# Designing a minibinder for ribosomal protein S3ae

The target is the archaeal 30S ribosomal protein S3ae, or possibly one domain of it: MAKKAAKIKIKKKKWFEIALPKILKGEVFAEALAETPEKLIGRNINASLGDILSASKKHMNIALKINEVKTNTAHTRIKSISVNEHYLSRKTKKNSKISGRKITKTKDGVKVDLRLCAICTSHCLTTTKKEIRKKLEEFINNVVTKTKEEGLIMDLISNNIQLNAKKELHKIYPIRNVELEKLVIE

The starting minibinder has 88 residues: SDKKEFLRLLYEFVKVLYSPESEEDEERLEELFEQMAEILEKRGVSEDEFLEALQEMADKLDDPDDNSVFFKGQVSGEDSLEVWDKFN

This is the structural model for those sequences.
Amino acid sequence: MAKKAAKIKIKKKKWFEIALPKILKGEVFAEALAETPEKLIGRNINASLGDILSASKKHMNIALKINEVKTNTAHTRIKSISVNEHYLSRKTKKNSKISGRKITKTKDGVKVDLRLCAICTSHCLTTTKKEIRKKLEEFINNVVTKTKEEGLIMDLISNNIQLNAKKELHKIYPIRNVELEKLVIE
Amino acid sequence: SDKKEFLRLLYEFVKVLYSPESEEDEERLEELFEQMAEILEKRGVSEDEFLEALQEMADKLDDPDDNSVFFKGQVSGEDSLEVWDKFN
Repeated sequence: MAKKAAKIKIKKKKWFEIALPKILKGEVFAEALAETPEKLIGRNINASLGDILSASKKHMNIALKINEVKTNTAHTRIKSISVNEHYLSRKTKKNSKISGRKITKTKDGVKVDLRLCAICTSHCLTTTKKEIRKKLEEFINNVVTKTKEEGLIMDLISNNIQLNAKKELHKIYPIRNVELEKLVIE
Repeated sequence: SDKKEFLRLLYEFVKVLYSPESEEDEERLEELFEQMAEILEKRGVSEDEFLEALQEMADKLDDPDDNSVFFKGQVSGEDSLEVWDKFN
């Protein structure tokens, strides 16, 4: 009998495994086709932390870049981590959301752009919002400059930084949540 | 669902398509093709239309600038969904 799938013409390529960054335990999570390892370097990968780490992190997305290939395994570095916009909208609902952003360097000299938002428990005045934003941006600057890149990433994924920000801002006005909007690593 | 089953079959098909080791692998390709074709037949798609779509997929994967990534146990997002979406 005639084989139909055998009619499909392809070019010779190899399968390469793709591993998570060392900070995320370096496990293989994906594969890619390429003629040579050099063709993989620079390739961008977007994934959900819900698929990689835990279902409780479905709202967090990670962008990775292949930076080297060894022994048919492509290794990646983190470019950014972000929270799904629909998730943030559901957490905000009708309440006031105040965003803060700082571009600065970690303790170990890595330039990062960190955006957090604070969600108030009720409506607040414009002057109170300005005070909250100022304090939030001070908090961001302090936590980034005092923390190494690896610790910063893990504490953002675990919500430790967000919890500490909530405690600090609550001194000014009742805060329901602090959420990560985006972390970019340069 | 038929979509989840189709995409799982497509992932395995692509894995074997680019690394056939034996006559058993070539037979596996035909089995996977037939299983996917049965799913698409319910939607009025002929085997020839499906073969053409698979060739278009392979042409995209053969592009030297292709950036497709295959997550373990799944065909990666938009490139894989294009075969399904073409007919659904």

The site spans the target's lysine-rich N-terminal segment and a set of strands bearing Trp15, Phe29, Glu31 and Arg43. Three binder helices meet the N-terminal segment, while the first helix and a long loop lie against the strands. Every structure and outcome here is computed, and none comes from a binding measurement. Below, residues belong to the binder unless assigned to the target.

## The strand-facing surface and binder loops

What happens when the long loop is mutated from phenylalanine 70 to methionine?

Result: The design is predicted to bind more weakly than the start, which remains the baseline. Both residues touch target Trp15 and form a backbone hydrogen bond with target Glu31. The contacts do not explain the loss, though a flat ring may suit tryptophan better than a flexible chain.

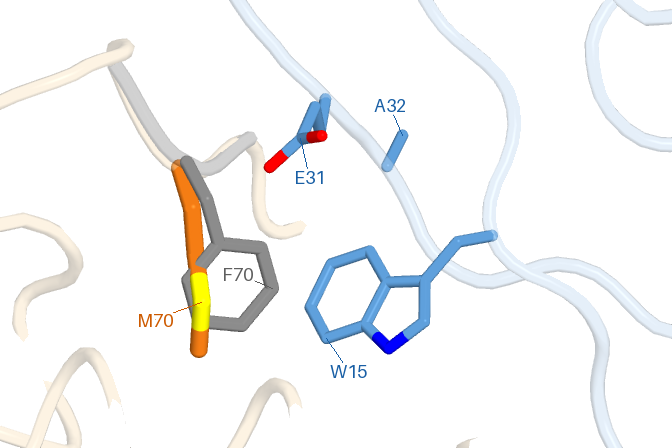
Phenylalanine 70 (gray) to methionine (orange), with target Trp15, Glu31 and Ala32 in blue. Each close-up shows one of several predicted models, with close polar atoms joined by dashes; the description keeps to bonds found in a majority of the models.

How does phenylalanine 70 to glutamate fare?

Result: The predicted effect is negative. The same contacts persist, and Tyr18 gains one with target Lys13. Replacing a hydrophobic ring with a negative charge near target Glu31 is probably costly.

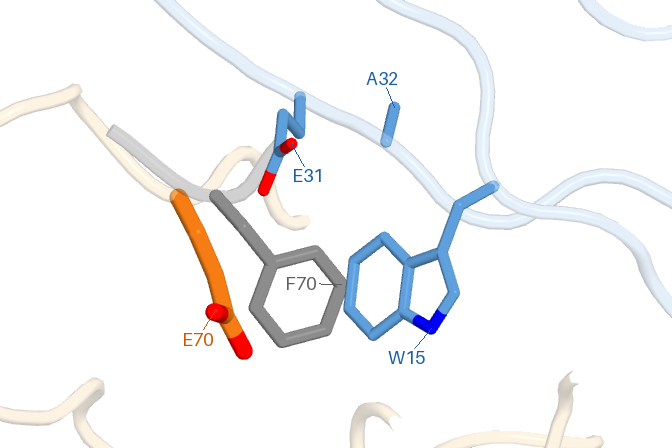
Phenylalanine 70 to glutamate, beside target Trp15, Glu31 and Ala32.

What follows from two loop mutations, proline 20 to methionine and valine 75 to histidine?

Result: This design is superior by the score and becomes the baseline. Neither position holds a consistent target contact before or after. Lys15 loses a backbone hydrogen bond to target Trp15, and Leu51 loses contact with target Ile8. The gain is therefore unexplained, and neither mutation can be credited alone.

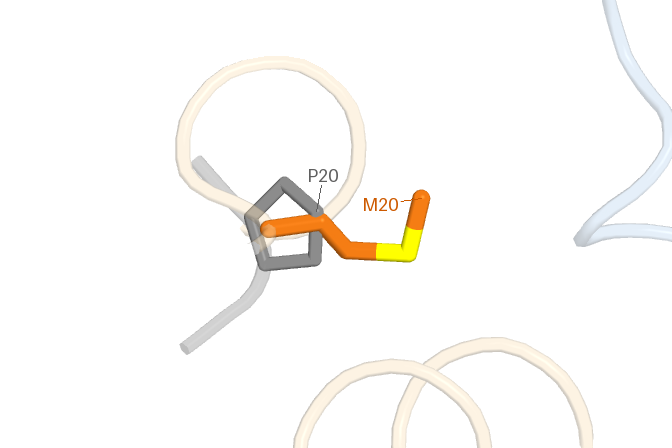
Proline 20 to methionine, with no target residue near enough to draw.

Does tyrosine 11 to phenylalanine, in the first helix, make a difference?

Result: It is predicted to be tolerated, with about the same score, and the baseline stands. Removing the hydroxyl reduces a hydrogen bond with target Glu31 to a glancing contact, suggesting that this bond contributes little.

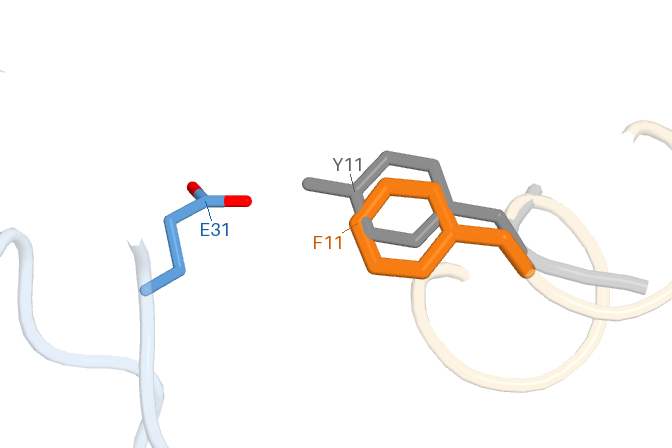
Tyrosine 11 to phenylalanine, beside target Glu31.

## Along the target's N-terminal segment

What is the effect of aspartate 62 to asparagine, in the third helix?

Result: The design is predicted to bind more tightly and becomes the baseline. Like aspartate, Asn62 rests against target Ile10 and Lys11 and hydrogen-bonds to the latter's backbone, but it adds a bond to the backbone of target Lys9. An amide can donate hydrogen bonds where a carboxylate cannot, which plausibly explains the gain. Elsewhere, Glu23 gains a salt bridge with target Lys3, and Phe70 settles against target Glu31.

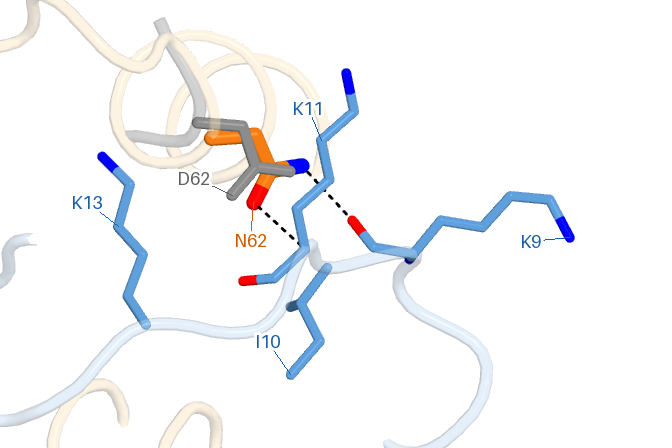
Aspartate 62 to asparagine, with target Lys9, Ile10, Lys11 and Lys13.

What about alanine 58 to arginine, in the same helix?

Result: The mutation is predicted to weaken binding. Arginine presses against target Ile8 and Lys9, which alanine only grazes. Although other contacts appear, Phe13 loses target Ile8, and Glu23 and Glu26 lose their salt bridges with target Lys3. A bulky cation may displace this positively charged segment.

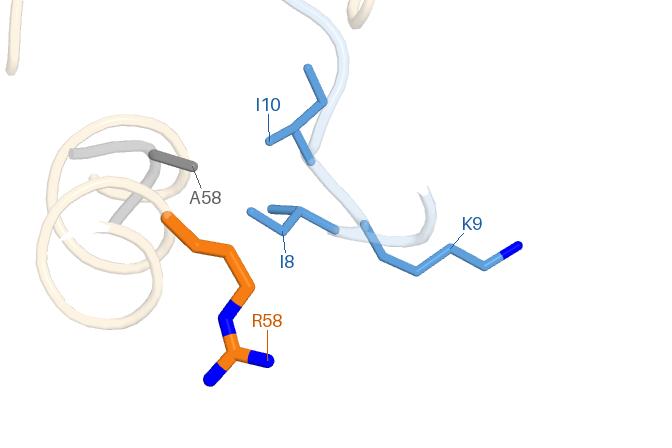
Alanine 58 to arginine, with target Ile8, Lys9 and Ile10.

How does asparagine 62 to aspartate fare alongside proline 64 to glutamate in the long loop?

Result: The design is inferior by the score. Position 62 gives up its bond to target Lys9, and Glu64 loses proline's faint contacts with target Lys13, Glu35 and Lys39. Loop backbone bonds to target Lys13 and Arg43 also disappear. The reversal at 62 probably contributes, given the earlier comparison, but the share due to Glu64 is unknown.

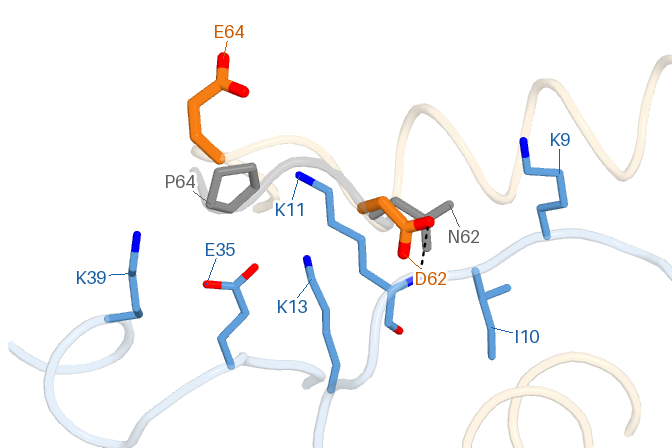
Asparagine 62 to aspartate and proline 64 to glutamate, with target Lys9, Ile10, Lys11, Lys13, Glu35 and Lys39.

What does asparagine 62 to valine do?

Result: It is predicted to be severely damaging. The binder can no longer be placed reliably on the target, so new contacts cannot be described. Valine's side chain cannot supply the hydrogen bonds to target Lys9 and Lys11, and its branching may also strain the helix.

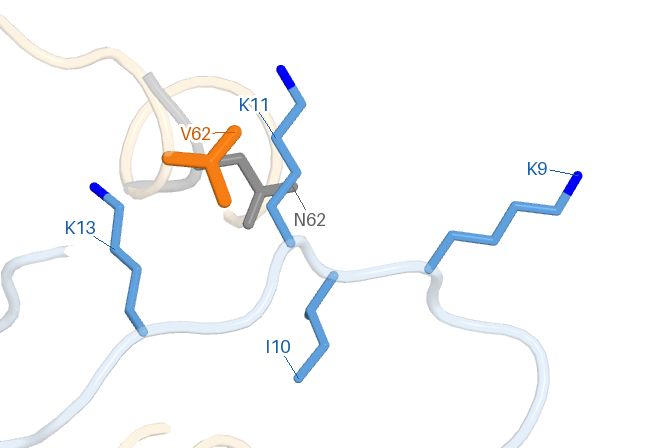
Asparagine 62 to valine, with target Lys9, Ile10, Lys11 and Lys13.

What if glutamate 26 to histidine, in the second helix, accompanies proline 64 to glutamine?

Result: Together they are predicted to weaken binding. His26 loses glutamate's salt bridge with target Lys3 and its contact with target Ala6, while Gln64 only brushes target Lys13. The loop gains a salt bridge with target Lys11 but sheds contacts with target Arg43. Either mutation could be responsible.

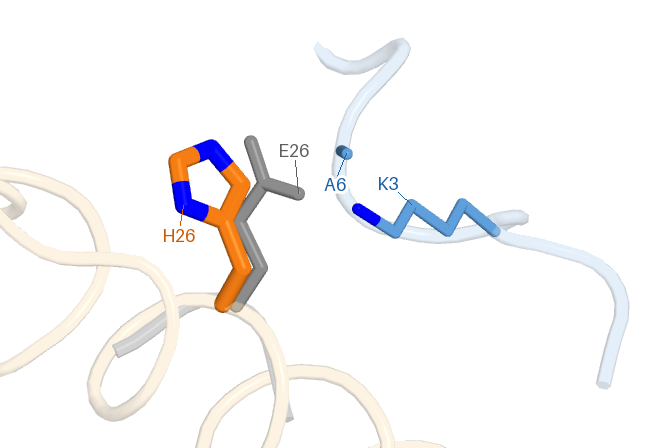
Glutamate 26 to histidine, with target Lys3 and Ala6.

## The target's strands and their surroundings

How does the long loop respond to serine 68 to leucine?

Result: The predicted effect is negative. A backbone hydrogen bond to target Arg43 gives way to one with target Leu33, and Asp66 also loses its bond to that arginine. The larger side chain seems to shift the loop.

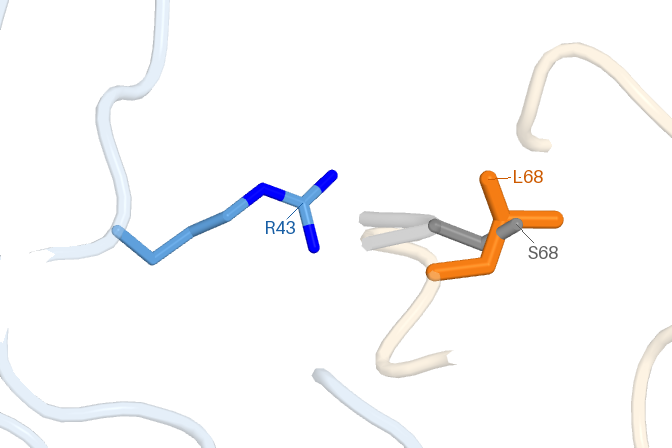
Serine 68 to leucine, beside target Arg43.

What comes of phenylalanine 70 to lysine?

Result: This design is predicted to bind far more weakly. Lysine keeps the contact with target Trp15 and the backbone bond to target Glu31, but no longer nestles against that glutamate. Despite gains elsewhere, Lys72 loses a salt bridge with target Glu17 and contact with target Val28. As with methionine and glutamate, a flexible chain appears to be a poor substitute for the ring.

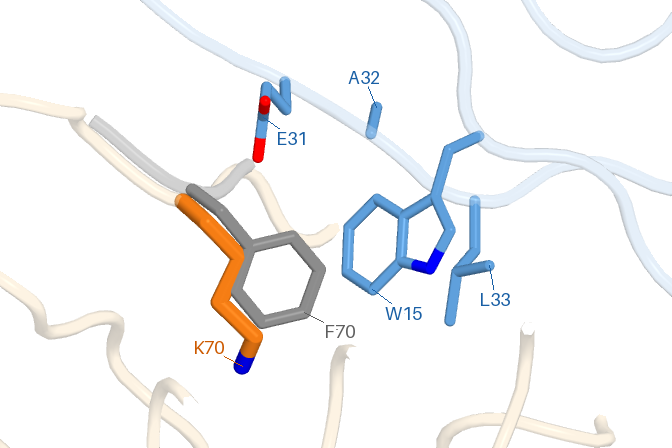
Phenylalanine 70 to lysine, with target Trp15, Glu31, Ala32 and Leu33.

How does lysine 15 to histidine, in the first helix, compare with the baseline?

Result: The predicted effect is neutral, and lysine stays. Histidine still lies against target Trp15 and adds a backbone hydrogen bond to it, perhaps offsetting the lost salt bridge with target Glu31.

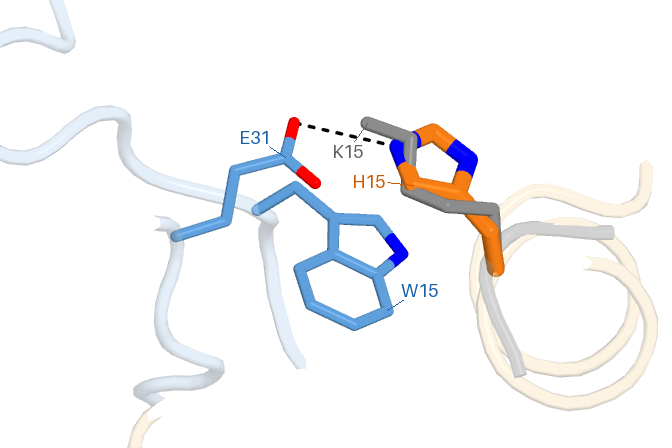
Lysine 15 to histidine, with target Trp15 and Glu31.

What happens with aspartate 79 to tyrosine, in the fourth helix?

Result: The mutation is predicted to be advantageous and joins the baseline. Neither residue makes lasting contact with the target, so the effect is presumably indirect. Gln55 gains contact with target Lys9, Lys72 meets target Ala30, and Gln74 hydrogen-bonds to target Asp51. Meanwhile, Glu23 loses its salt bridge with target Lys3, and Phe70 its close fit against target Glu31.

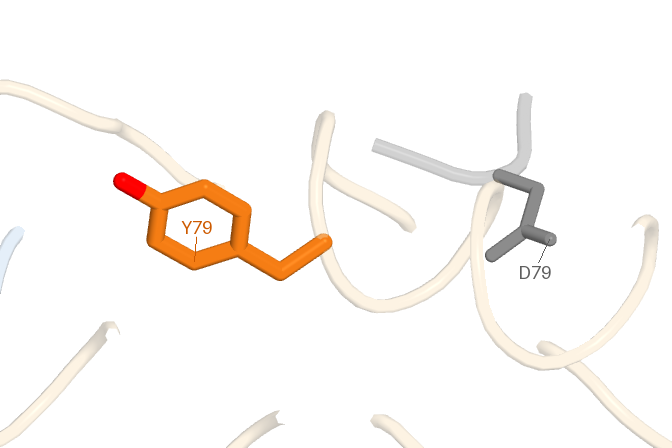
Aspartate 79 to tyrosine, with the old binder overlaid on the new pose and no target residue close enough to draw.

What does proline 64 to tryptophan do to the design?

Result: It is inferior by the score. Proline's light contacts vanish, and tryptophan finds no stable partner. Neighbors gain some contacts, but Asp63 loses its backbone bond to target Lys13, Asp65 its salt bridge with target Lys39, and Asn67 its contact with target Arg43.

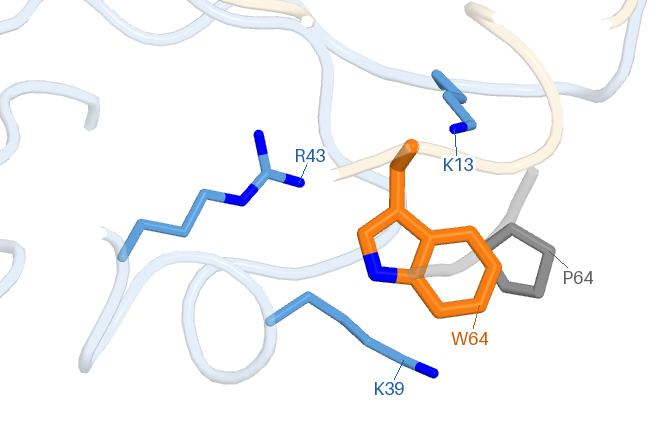
Proline 64 to tryptophan, with the old binder overlaid on the new pose, near target Lys13, Lys39 and Arg43.

And proline 64 to serine?

Result: This mutation is predicted to weaken binding. Serine merely grazes target Lys13, and Asp63 and Asn67 lose the same contacts as with tryptophan. Similar losses from small and large replacements suggest that proline's rigid backbone shapes the loop.

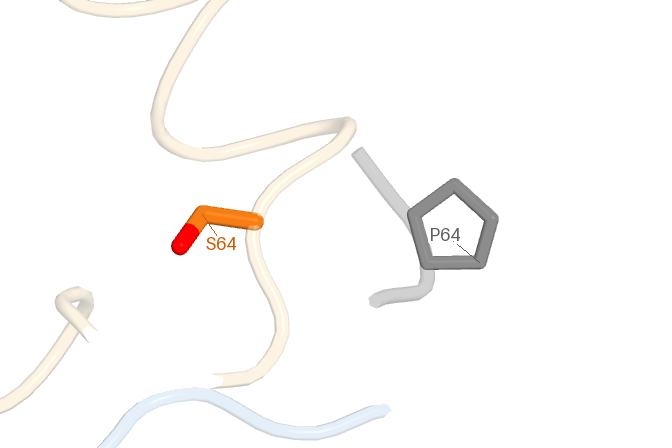
Proline 64 to serine, with the old binder overlaid on the new pose and no target residue within drawing range.

## The binder's first and second helices

What is the outcome of glutamate 30 to tyrosine, in the second helix, with proline 64 to leucine?

Result: The predicted effect is strongly negative. Glu30 hydrogen-bonds to the backbone of target Lys4, Ala5 and Ala6, probably capping the start of a helix. Tyrosine touches target Ala2, Lys3 and Ala6 but makes none of those bonds, and Glu47 loses its salt bridge with target Lys4. Leu64 only skims target Lys13. Losing the cap may matter, but other replacements of Pro64 are unfavorable alone, so the blame cannot be divided.

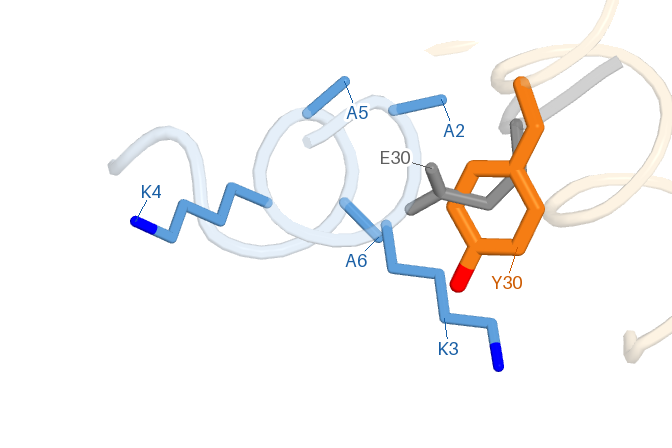
Glutamate 30 to tyrosine, with target Ala2, Lys3, Lys4, Ala5 and Ala6.

How does tyrosine 18 to proline, in the first helix, turn out?

Result: The design is about level by the score, and the baseline is kept. Proline retains the contacts with target Ile10 and Leu33 and adds target Trp15. Elsewhere, gains such as Met20 reaching target Ala6 and Lys9 accompany losses such as Phe13 leaving target Ile8. Proline usually disrupts helices, but may be accommodated near this one's end.

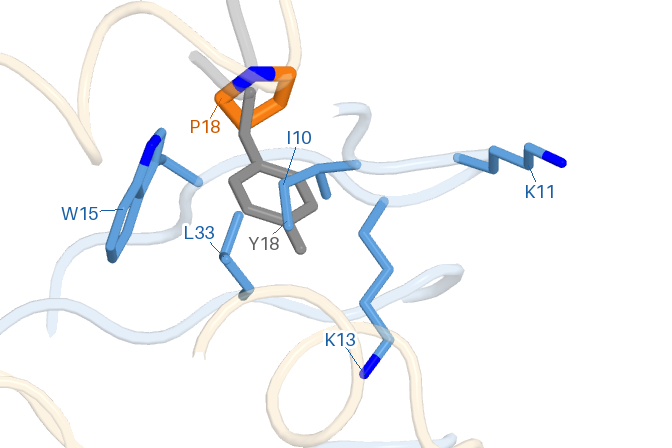
Tyrosine 18 to proline, with target Ile10, Lys11, Lys13, Trp15 and Leu33.

What follows from tyrosine 11 to tryptophan?

Result: Predicted binding is essentially unchanged, and tyrosine stays. The hydrogen bond to target Glu31 becomes a marginal contact, as with phenylalanine, again suggesting that the bond is dispensable.

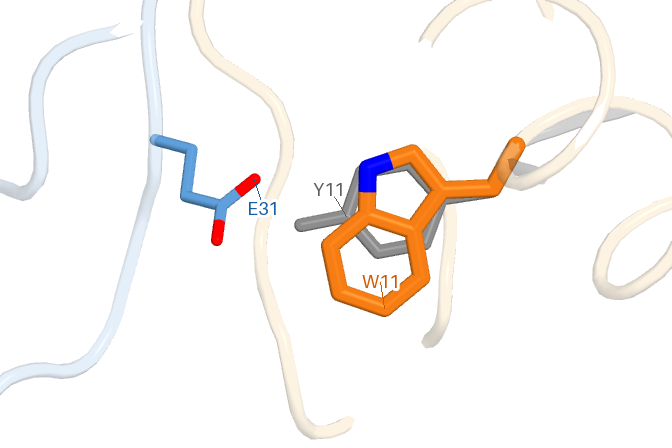
Tyrosine 11 to tryptophan, beside target Glu31.

## The whole interface

The best design combines proline 20 to methionine, aspartate 62 to asparagine, valine 75 to histidine and aspartate 79 to tyrosine. It is far superior to the start by the score, and its interface is predicted with confidence.

Its sequence is: SDKKEFLRLLYEFVKVLYSMESEEDEERLEELFEQMAEILEKRGVSEDEFLEALQEMADKLNDPDDNSVFFKGQHSGEYSLEVWDKFN

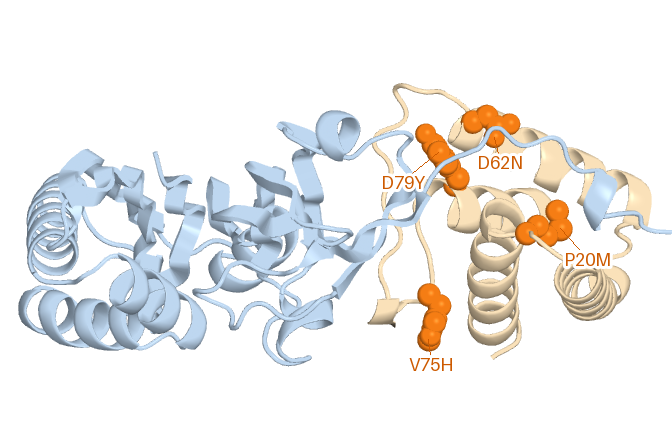
The final complex, with the target pale blue, the binder pale orange and side chains that differ from the start as orange spheres.

Along the target's N-terminal segment, the predictions favor side chains that hydrogen-bond to exposed backbone, most clearly the amide of Asn62. The best design also keeps acidic Glu26 and Glu30, although neither is tested alone, and hydrophobic Phe13, Leu17 and Leu54 around target Ile8.

Along the strands, the predictions favor aromatic Phe70 against target Trp15, with rigid Pro64 and small Ser68 apparently holding the loop beside target Arg43. Tyr79 and the Met20 and His75 pair are favored without consistent direct contact, while positions 11, 15 and 18 tolerate the replacements tried. The predictions argue against valine at 62, arginine at 58, leucine at 68, replacing Pro64, and flexible or charged side chains at 70, especially lysine.